User: An isoleucine on one of the target's strands lies among a nanobody's loops. The target is a fibronectin type III domain-containing protein from the Bacteroidota/Chlorobiota group.

Target: MKKNNKENRLLPPANLCANKGDLEGEVNLQWDAVKNANCYVIQKTNRKSKNAWSHIDIVGEARYTVNGLLPDSKYFFRVAAMNGNCQGEWSEEIEKKI

Starting nanobody: QVQLQESGGGLVQAGGSLRLSCAASGSISSISFRGWYRQAPGKEREFVAGISGSGYTLYADSVKGRFTISRDNAKNTVYLQMNSLKPEDTAVYYCAVVSTQTTYFNLNNESLYQYWGQGTQVTVSS

Predicted structure:
Amino acid sequence: MKKNNKENRLLPPANLCANKGDLEGEVNLQWDAVKNANCYVIQKTNRKSKNAWSHIDIVGEARYTVNGLLPDSKYFFRVAAMNGNCQGEWSEEIEKKI
Amino acid sequence: QVQLQESGGGLVQAGGSLRLSCAASGSISSISFRGWYRQAPGKEREFVAGISGSGYTLYADSVKGRFTISRDNAKNTVYLQMNSLKPEDTAVYYCAVVSTQTTYFNLNNESLYQYWGQGTQVTVSS
């Protein structure tokens, strides 16, 4: 997949963090806002299916609470900035056991 | 399986308004992003507007300020309010839902969407 090469290149989001949320099965994600980003695409995987990534949501702020995660399960998360119709490059992945 | 049913299309004079509806039924518990697309005769299908699971809205530049996407979660329905319609808005409008199995998010890639409605015709006369 080609990167979006328009004049306002979007950097991968930095400092993605995952903290336990208020309710069972919740994880609070935070990352550094990306200059020129309109929104962020968020994905997860449990790595049971060869790193197949599932779409979670699109949000306008540099934070998101994931819910509905299975207890005693390990998940990986990644985030990418978006401006226009295409996303930029993914953040580094972050692991969290629920 | 998810089924999508569009409604609200029709013939309208330039400057007029229409409201499109997209009702979802079936296995809808994980619908995360719903979009409106349109295809004019002889053109490729293009993104119009979308709404995410958390309510974040996206608009194509050509409709920004004129169209508003919204939703009614109790009815599992997404609406597209189209104001200040122009003849170039004439197209078949499709509702679509994002596939949960995607590597890169590209609104112009039709394979991003797992389910599509059958479309509703909007015709704007000059």

How do they meet?

Advisor: That isoleucine, I58, touches the nanobody's F33 in CDR1, S52 and Y56 in CDR2, and F105 in CDR3. CDR3 also runs along the target's N85 to Q87 loop. Numbering is sequential along each chain, not an antibody scheme. All structures and binding effects here are computed, with none tested experimentally.

User: Mutated residues are the nanobody's, and their partners are the target's. What does L58->F + T102->V + F105->Y do?

Advisor: L58 rests on M82, T102's backbone bonds to Q43, and F105 lies against V41, H55, I58, M82 and Q87. The mutant scores above the start and becomes the best design so far. F58 reaches C39 and I58, V102 keeps the backbone bond, and Y105 adds hydrogen bonds to Q43 and H55. Any of the three could be responsible.

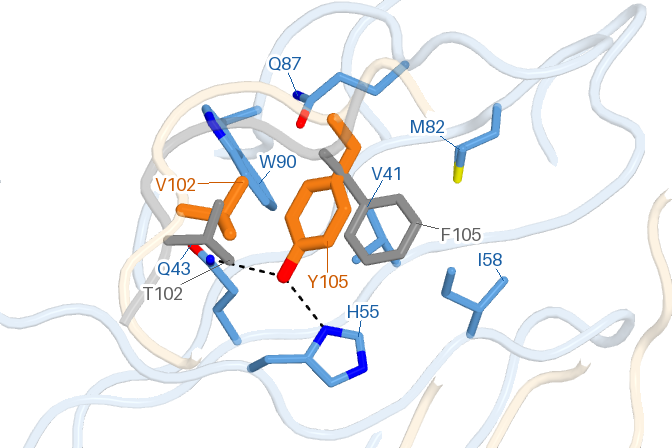
F105->Y and T102->V near target Q43, H55 and I58, with old side chains gray, new ones orange and target residues blue. These views use one predicted model apiece and draw its polar contacts as dashes; only those that persist from model to model count as bonds in the text.

User: And V102->T + Y105->V + N106->F?

Advisor: V102 bonds to Q43, Y105 spans V41 to W90, and N106 touches C86. Predicted binding is greatly reduced, and no reliable pose emerges. Losing the ring at 105 is one plausible cause.

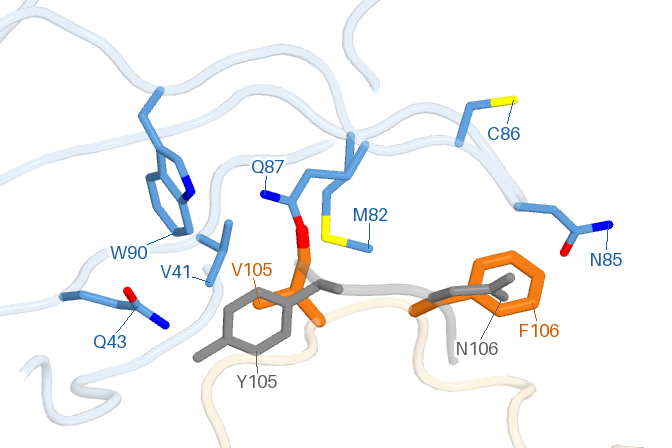
Y105->V and N106->F near target V41, C86 and Q87.

User: What about F58->I alone?

Advisor: F58 covers C39 and target I58. Predicted affinity is lower. The new isoleucine only grazes C39, M82 and N85, suggesting that it cannot fill the space the flat ring does.

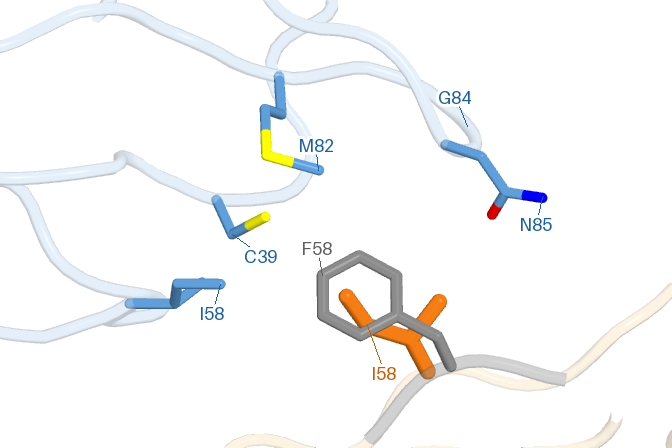
F58->I near target C39, I58 and M82.

User: And F58->I + Q101->G + Y105->V?

Advisor: Besides the two rings, this replaces Q101, which brushes N51, A52 and W53. It scores far below the best design so far. V105 keeps its backbone bonds to Q87 but loses Q43, H55 and W90, probably compounding the loss at 58.

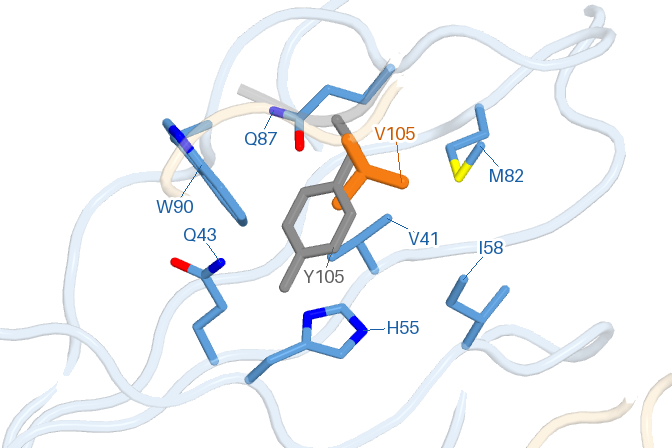
Y105->V near target V41, H55 and Q87.

User: How does S52->T + Y56->M + T103->N fare?

Advisor: S52 bonds to I58's backbone, Y56 bonds to N38's while covering C39 and G60, and T103's backbone bonds to W90. The mutant is predicted to bind much more weakly. Without a dependable pose, the cause stays uncertain, though methionine cannot replace tyrosine's hydroxyl.

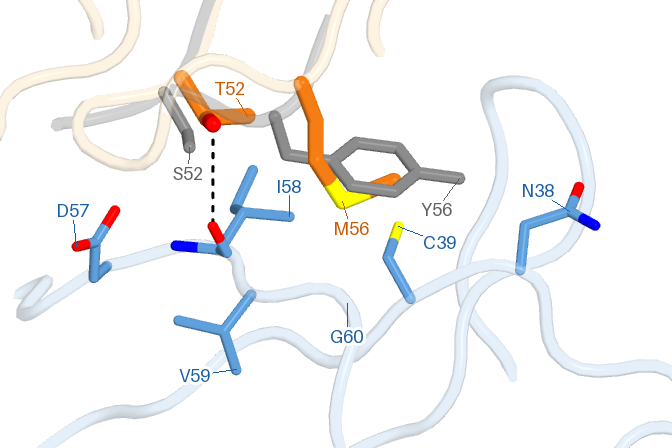
Y56->M and S52->T near target N38, C39 and I58.

User: What about F58->R + Y104->S + L107->W?

Advisor: F58 sits on C39 and I58, Y104 on Q87, and L107 on M82 and N85. Predicted binding is reduced. W107 gains I58 and a bond to G84, but R58 shifts to G84 and S104 hardly reaches Q87. The lost aromatic packing may outweigh the additions.

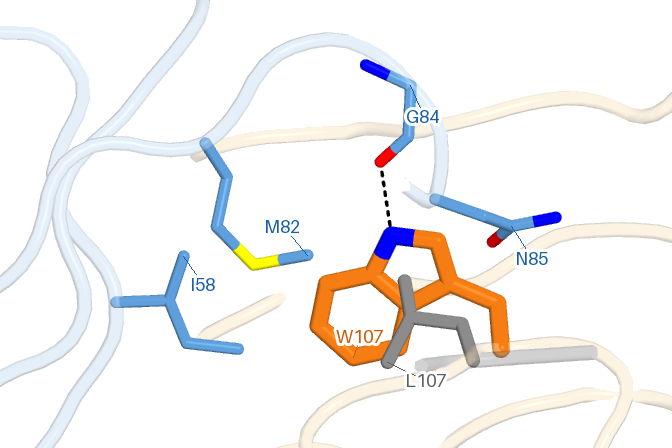
L107->W near target I58, M82, G84 and N85.

User: And T100->P?

Advisor: T100, in CDR3, only skims the target's W53, S54 and H55. Predicted binding is essentially unchanged, so threonine stays. Proline forms a backbone bond with H55, to no evident benefit.

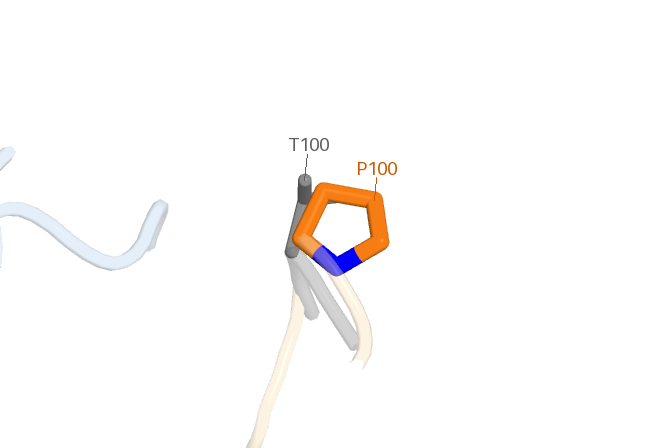
T100->P, with no target residue close enough to draw.

User: What does S52->G do?

Advisor: S52 both packs against I58 and bonds to its backbone. Predicted affinity is much lower. Glycine loses both contacts, and several CDR3 contacts go too, so this small hydroxyl side chain probably helps seat the whole nanobody.

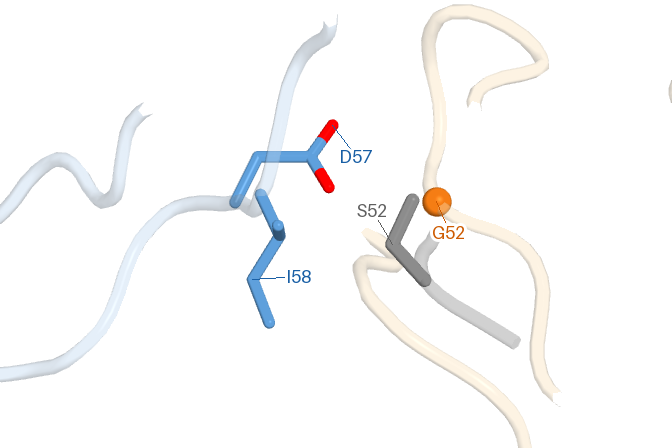
S52->G beside target D57 and I58.

User: And Y105->F?

Advisor: Y105 hydrogen bonds to Q43 and H55. The mutant scores about level, and tyrosine stays. Phenylalanine gives up those bonds but picks up I58 and M82. The ring seems to matter more than the hydroxyl, so the first mutant's gain may owe more to F58 or V102.

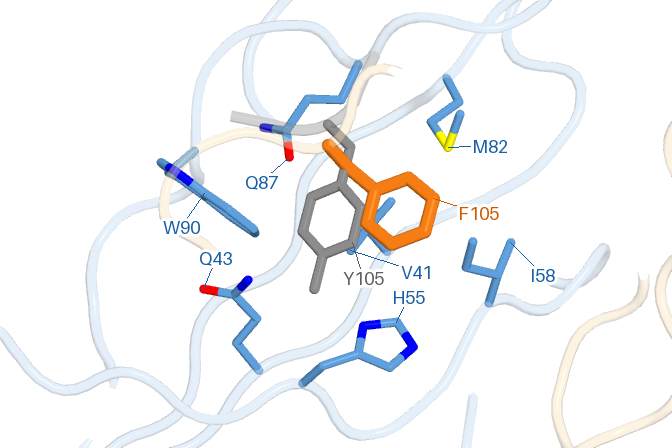
Y105->F near target Q43, H55, I58 and M82.

User: What about S54->G + T100->I + N106->S?

Advisor: S54 bonds to D57 and I58, T100 skims H55, and N106 touches C86. Predicted binding is sharply reduced. I100 gains a backbone bond with H55, but G54 loses I58, S106 leaves C86, and CDR3 sheds backbone bonds to N85 and Q87. Both loops may be loosened.

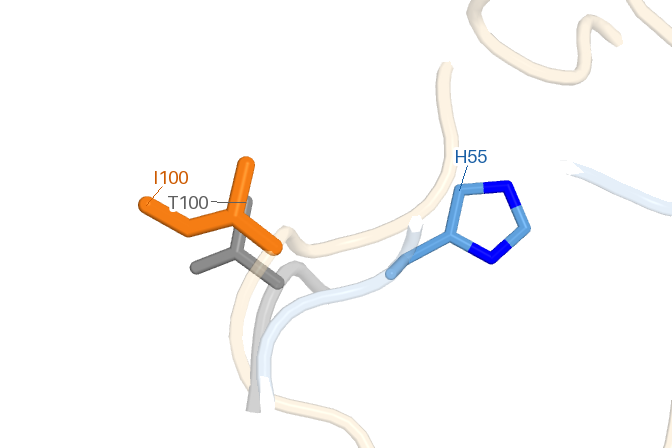
T100->I beside target H55.

User: And Q101->V?

Advisor: Q101 makes only glancing contact with the target's N51, A52 and W53. This mutant is predicted to bind more tightly and is now the best design so far. V101 packs against A52, and neighboring V102 gains a backbone bond with W53. The compact, branched side chain may steady this stretch.

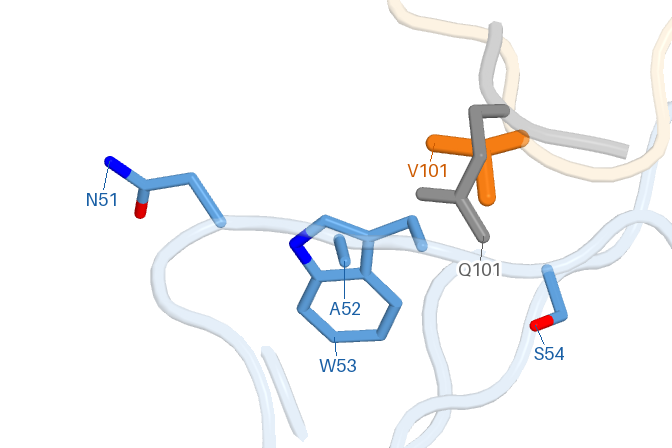
Q101->V near target N51, A52 and W53.

User: How does G53->K fare?

Advisor: G53's backbone bonds to D57. The mutant scores below the best design so far. Lysine keeps that bond and adds packing on D57, so the contacts don't explain the drop. Perhaps this turn prefers glycine's flexibility.

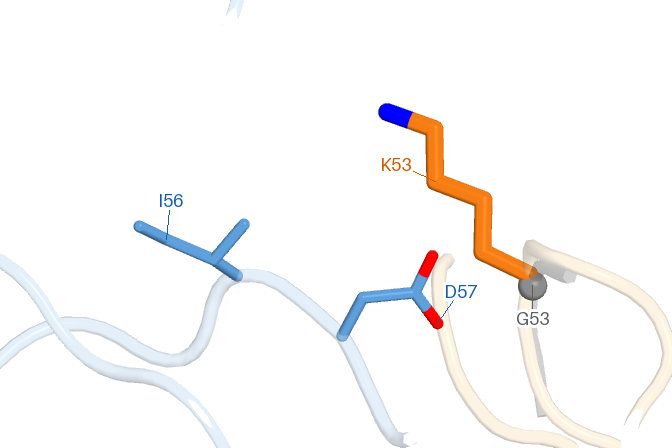
G53->K beside target I56 and D57.

User: What about F58->K + Y104->F + Y105->W?

Advisor: F58 covers C39 and I58, Y104 bonds to Q87's backbone, and Y105 lies between V41, H55 and W90. Predicted affinity is far lower, with no trustworthy pose. Added charge, a missing hydroxyl or an oversized ring could each contribute.

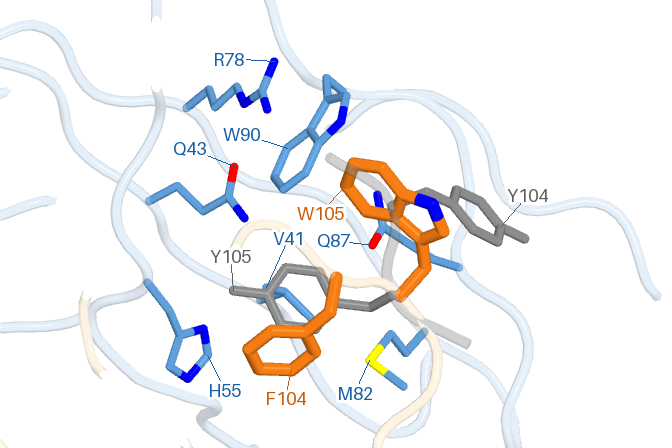
Y105->W and Y104->F near target H55, Q87 and W90.

User: And I31->V + Y56->D + F58->I?

Advisor: I31, in CDR1, brushes the target's I56 and D57, while Y56 and F58 flank C39. The mutant is predicted to bind far more weakly. D56 lands near the target's E61, and CDR2 loses bonds to D57 and I58. Charge repulsion probably adds to the cost of removing both rings.

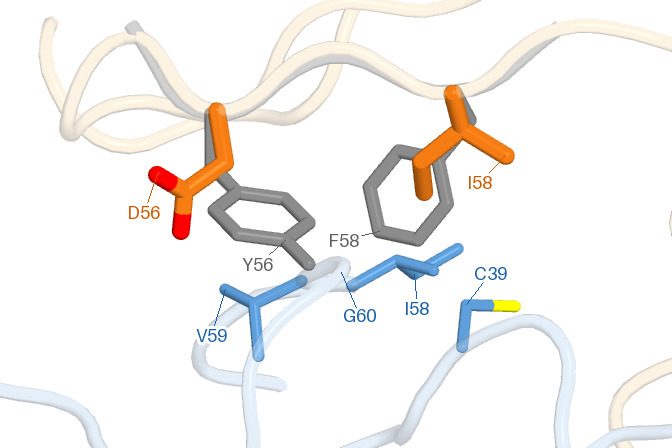
Y56->D and F58->I near target C39, I58 and G60, with the old binder laid onto the new pose.

User: What does I31->N + V98->L + T100->P do?

Advisor: I31 grazes I56 and D57, V98 touches H55, and T100 now has a backbone bond with H55. Predicted binding is improved, making this the best design so far. N31 touches only lightly, L98 has no lasting contact, P100 keeps the bond, and the contacts with A52 and W53 disappear. None of this explains the gain, which might come from loop shape.

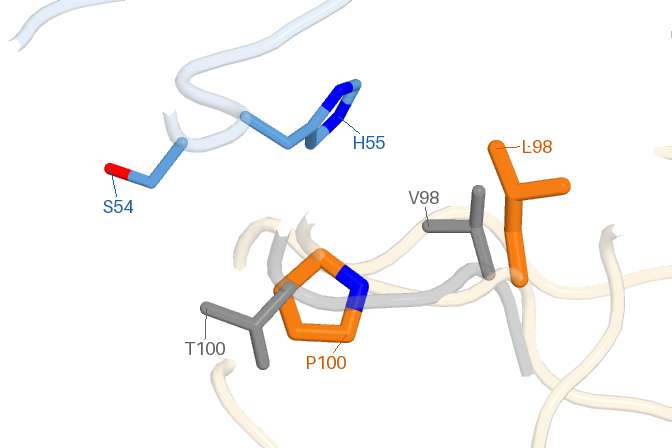
T100->P and V98->L near target S54 and H55.

User: And S52->K + S54->K + Y105->L?

Advisor: Both serines bond to I58's backbone, and Y105 packs from V41 to W90. The mutant scores far below the best design so far and has no credible pose. Lysines may be too long for the serines' places, and leucine lacks the ring.

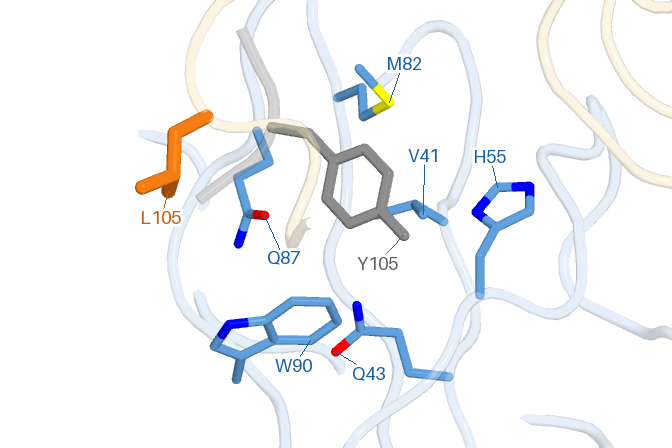
Y105->L near target V41, H55 and W90, laid onto the earlier design's pose.

User: What about S52->I + G53->L + Y105->A?

Advisor: S52 and G53 hold I58 and D57, and Y105 is CDR3's broadest contact. Predicted binding is greatly reduced, and the placement is unreliable. The mutations probably crowd CDR2 while leaving a gap under CDR3.

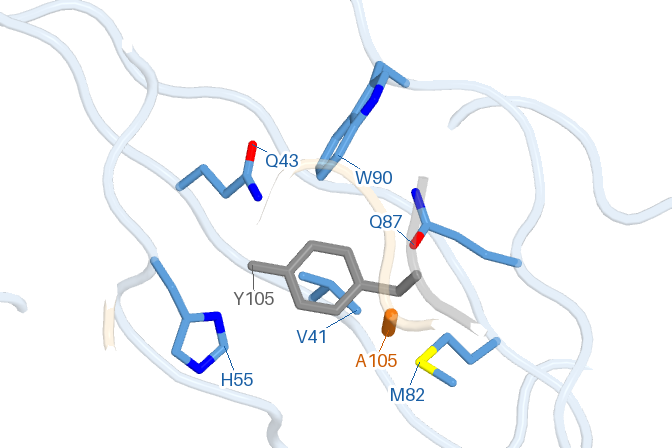
Y105->A near target V41, H55 and W90.

User: And F33->H + S54->G + F58->W?

Advisor: All three original residues contact target I58. Predicted affinity is much lower. H33 only grazes it, G54 loses its bond to it, and W58 sits loosely by G84 and N85. Together they appear to undo the grip on that isoleucine.

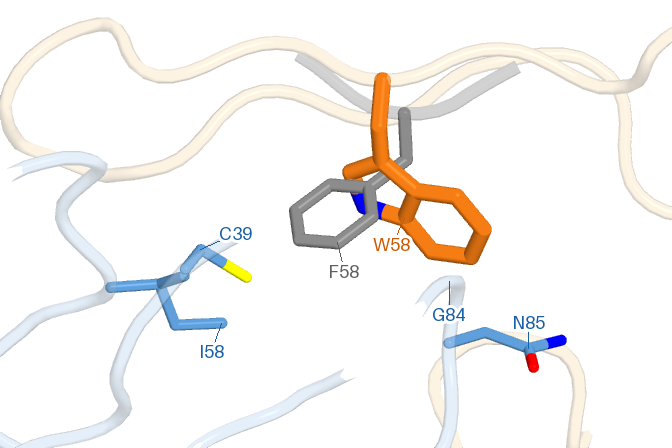
F58->W near target C39, I58, G84 and N85.

User: How does S52->K + S54->H + F58->W fare?

Advisor: The serines bond to I58's backbone, and F58 covers I58 and C39. The mutant is predicted to bind much more weakly, with no convincing pose. Three larger side chains may keep CDR2 off the strand.

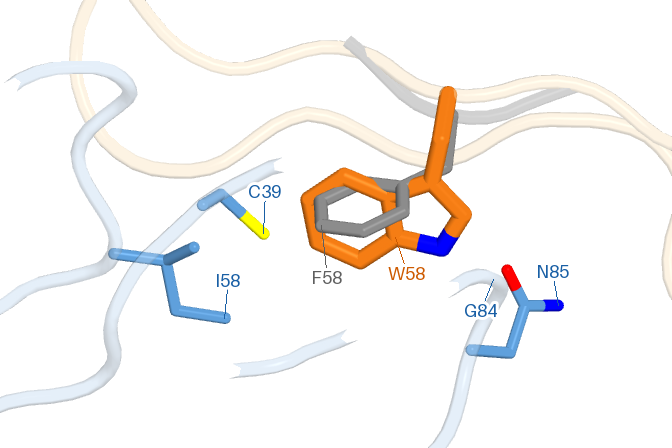
F58->W near target C39 and I58, laid onto the earlier design's pose.

User: Which design is best overall, and what does this target want?

Advisor: The best carries I31->N + L58->F + V98->L + T100->P + Q101->V + T102->V + F105->Y. It scores far above the start, with a confidently modeled interface.

Final nanobody: QVQLQESGGGLVQAGGSLRLSCAASGSISSNSFRGWYRQAPGKEREFVAGISGSGYTFYADSVKGRFTISRDNAKNTVYLQMNSLKPEDTAVYYCAVLSPVVTYYNLNNESLYQYWGQGTQVTVSS

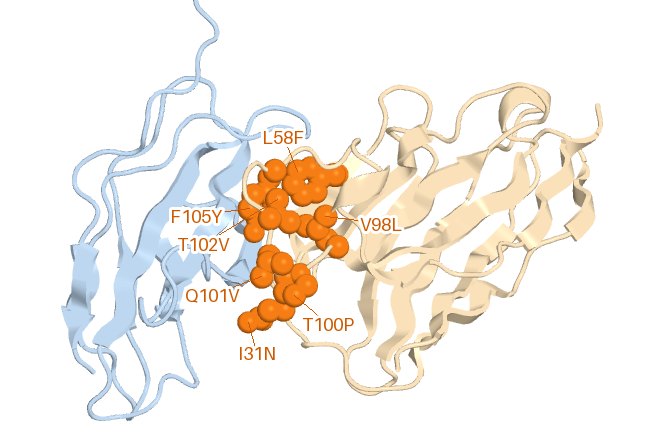
The final complex, with the target pale blue, the binder pale orange and side chains that differ from the start as orange spheres.

The predictions favor a compact CDR2, with the nanobody's S52, G53 and S54 hydrogen bonding to the target's D57 and I58. Around them, the nanobody's F33, Y56 and F58 cover the target's I58 and C39 with rings. In CDR3, they favor valine over glutamine at 101, tyrosine or phenylalanine at 105 against the target's V41 and H55, and backbone bonds to its N85 and Q87.

Single mutations argue against glycine at 52, lysine at 53 and isoleucine at 58. Combined mutants suggest, less firmly, avoiding bulk at 52 and 54, an acid at 56, charge or tryptophan at 58, and either tryptophan or a nonaromatic side chain at 105.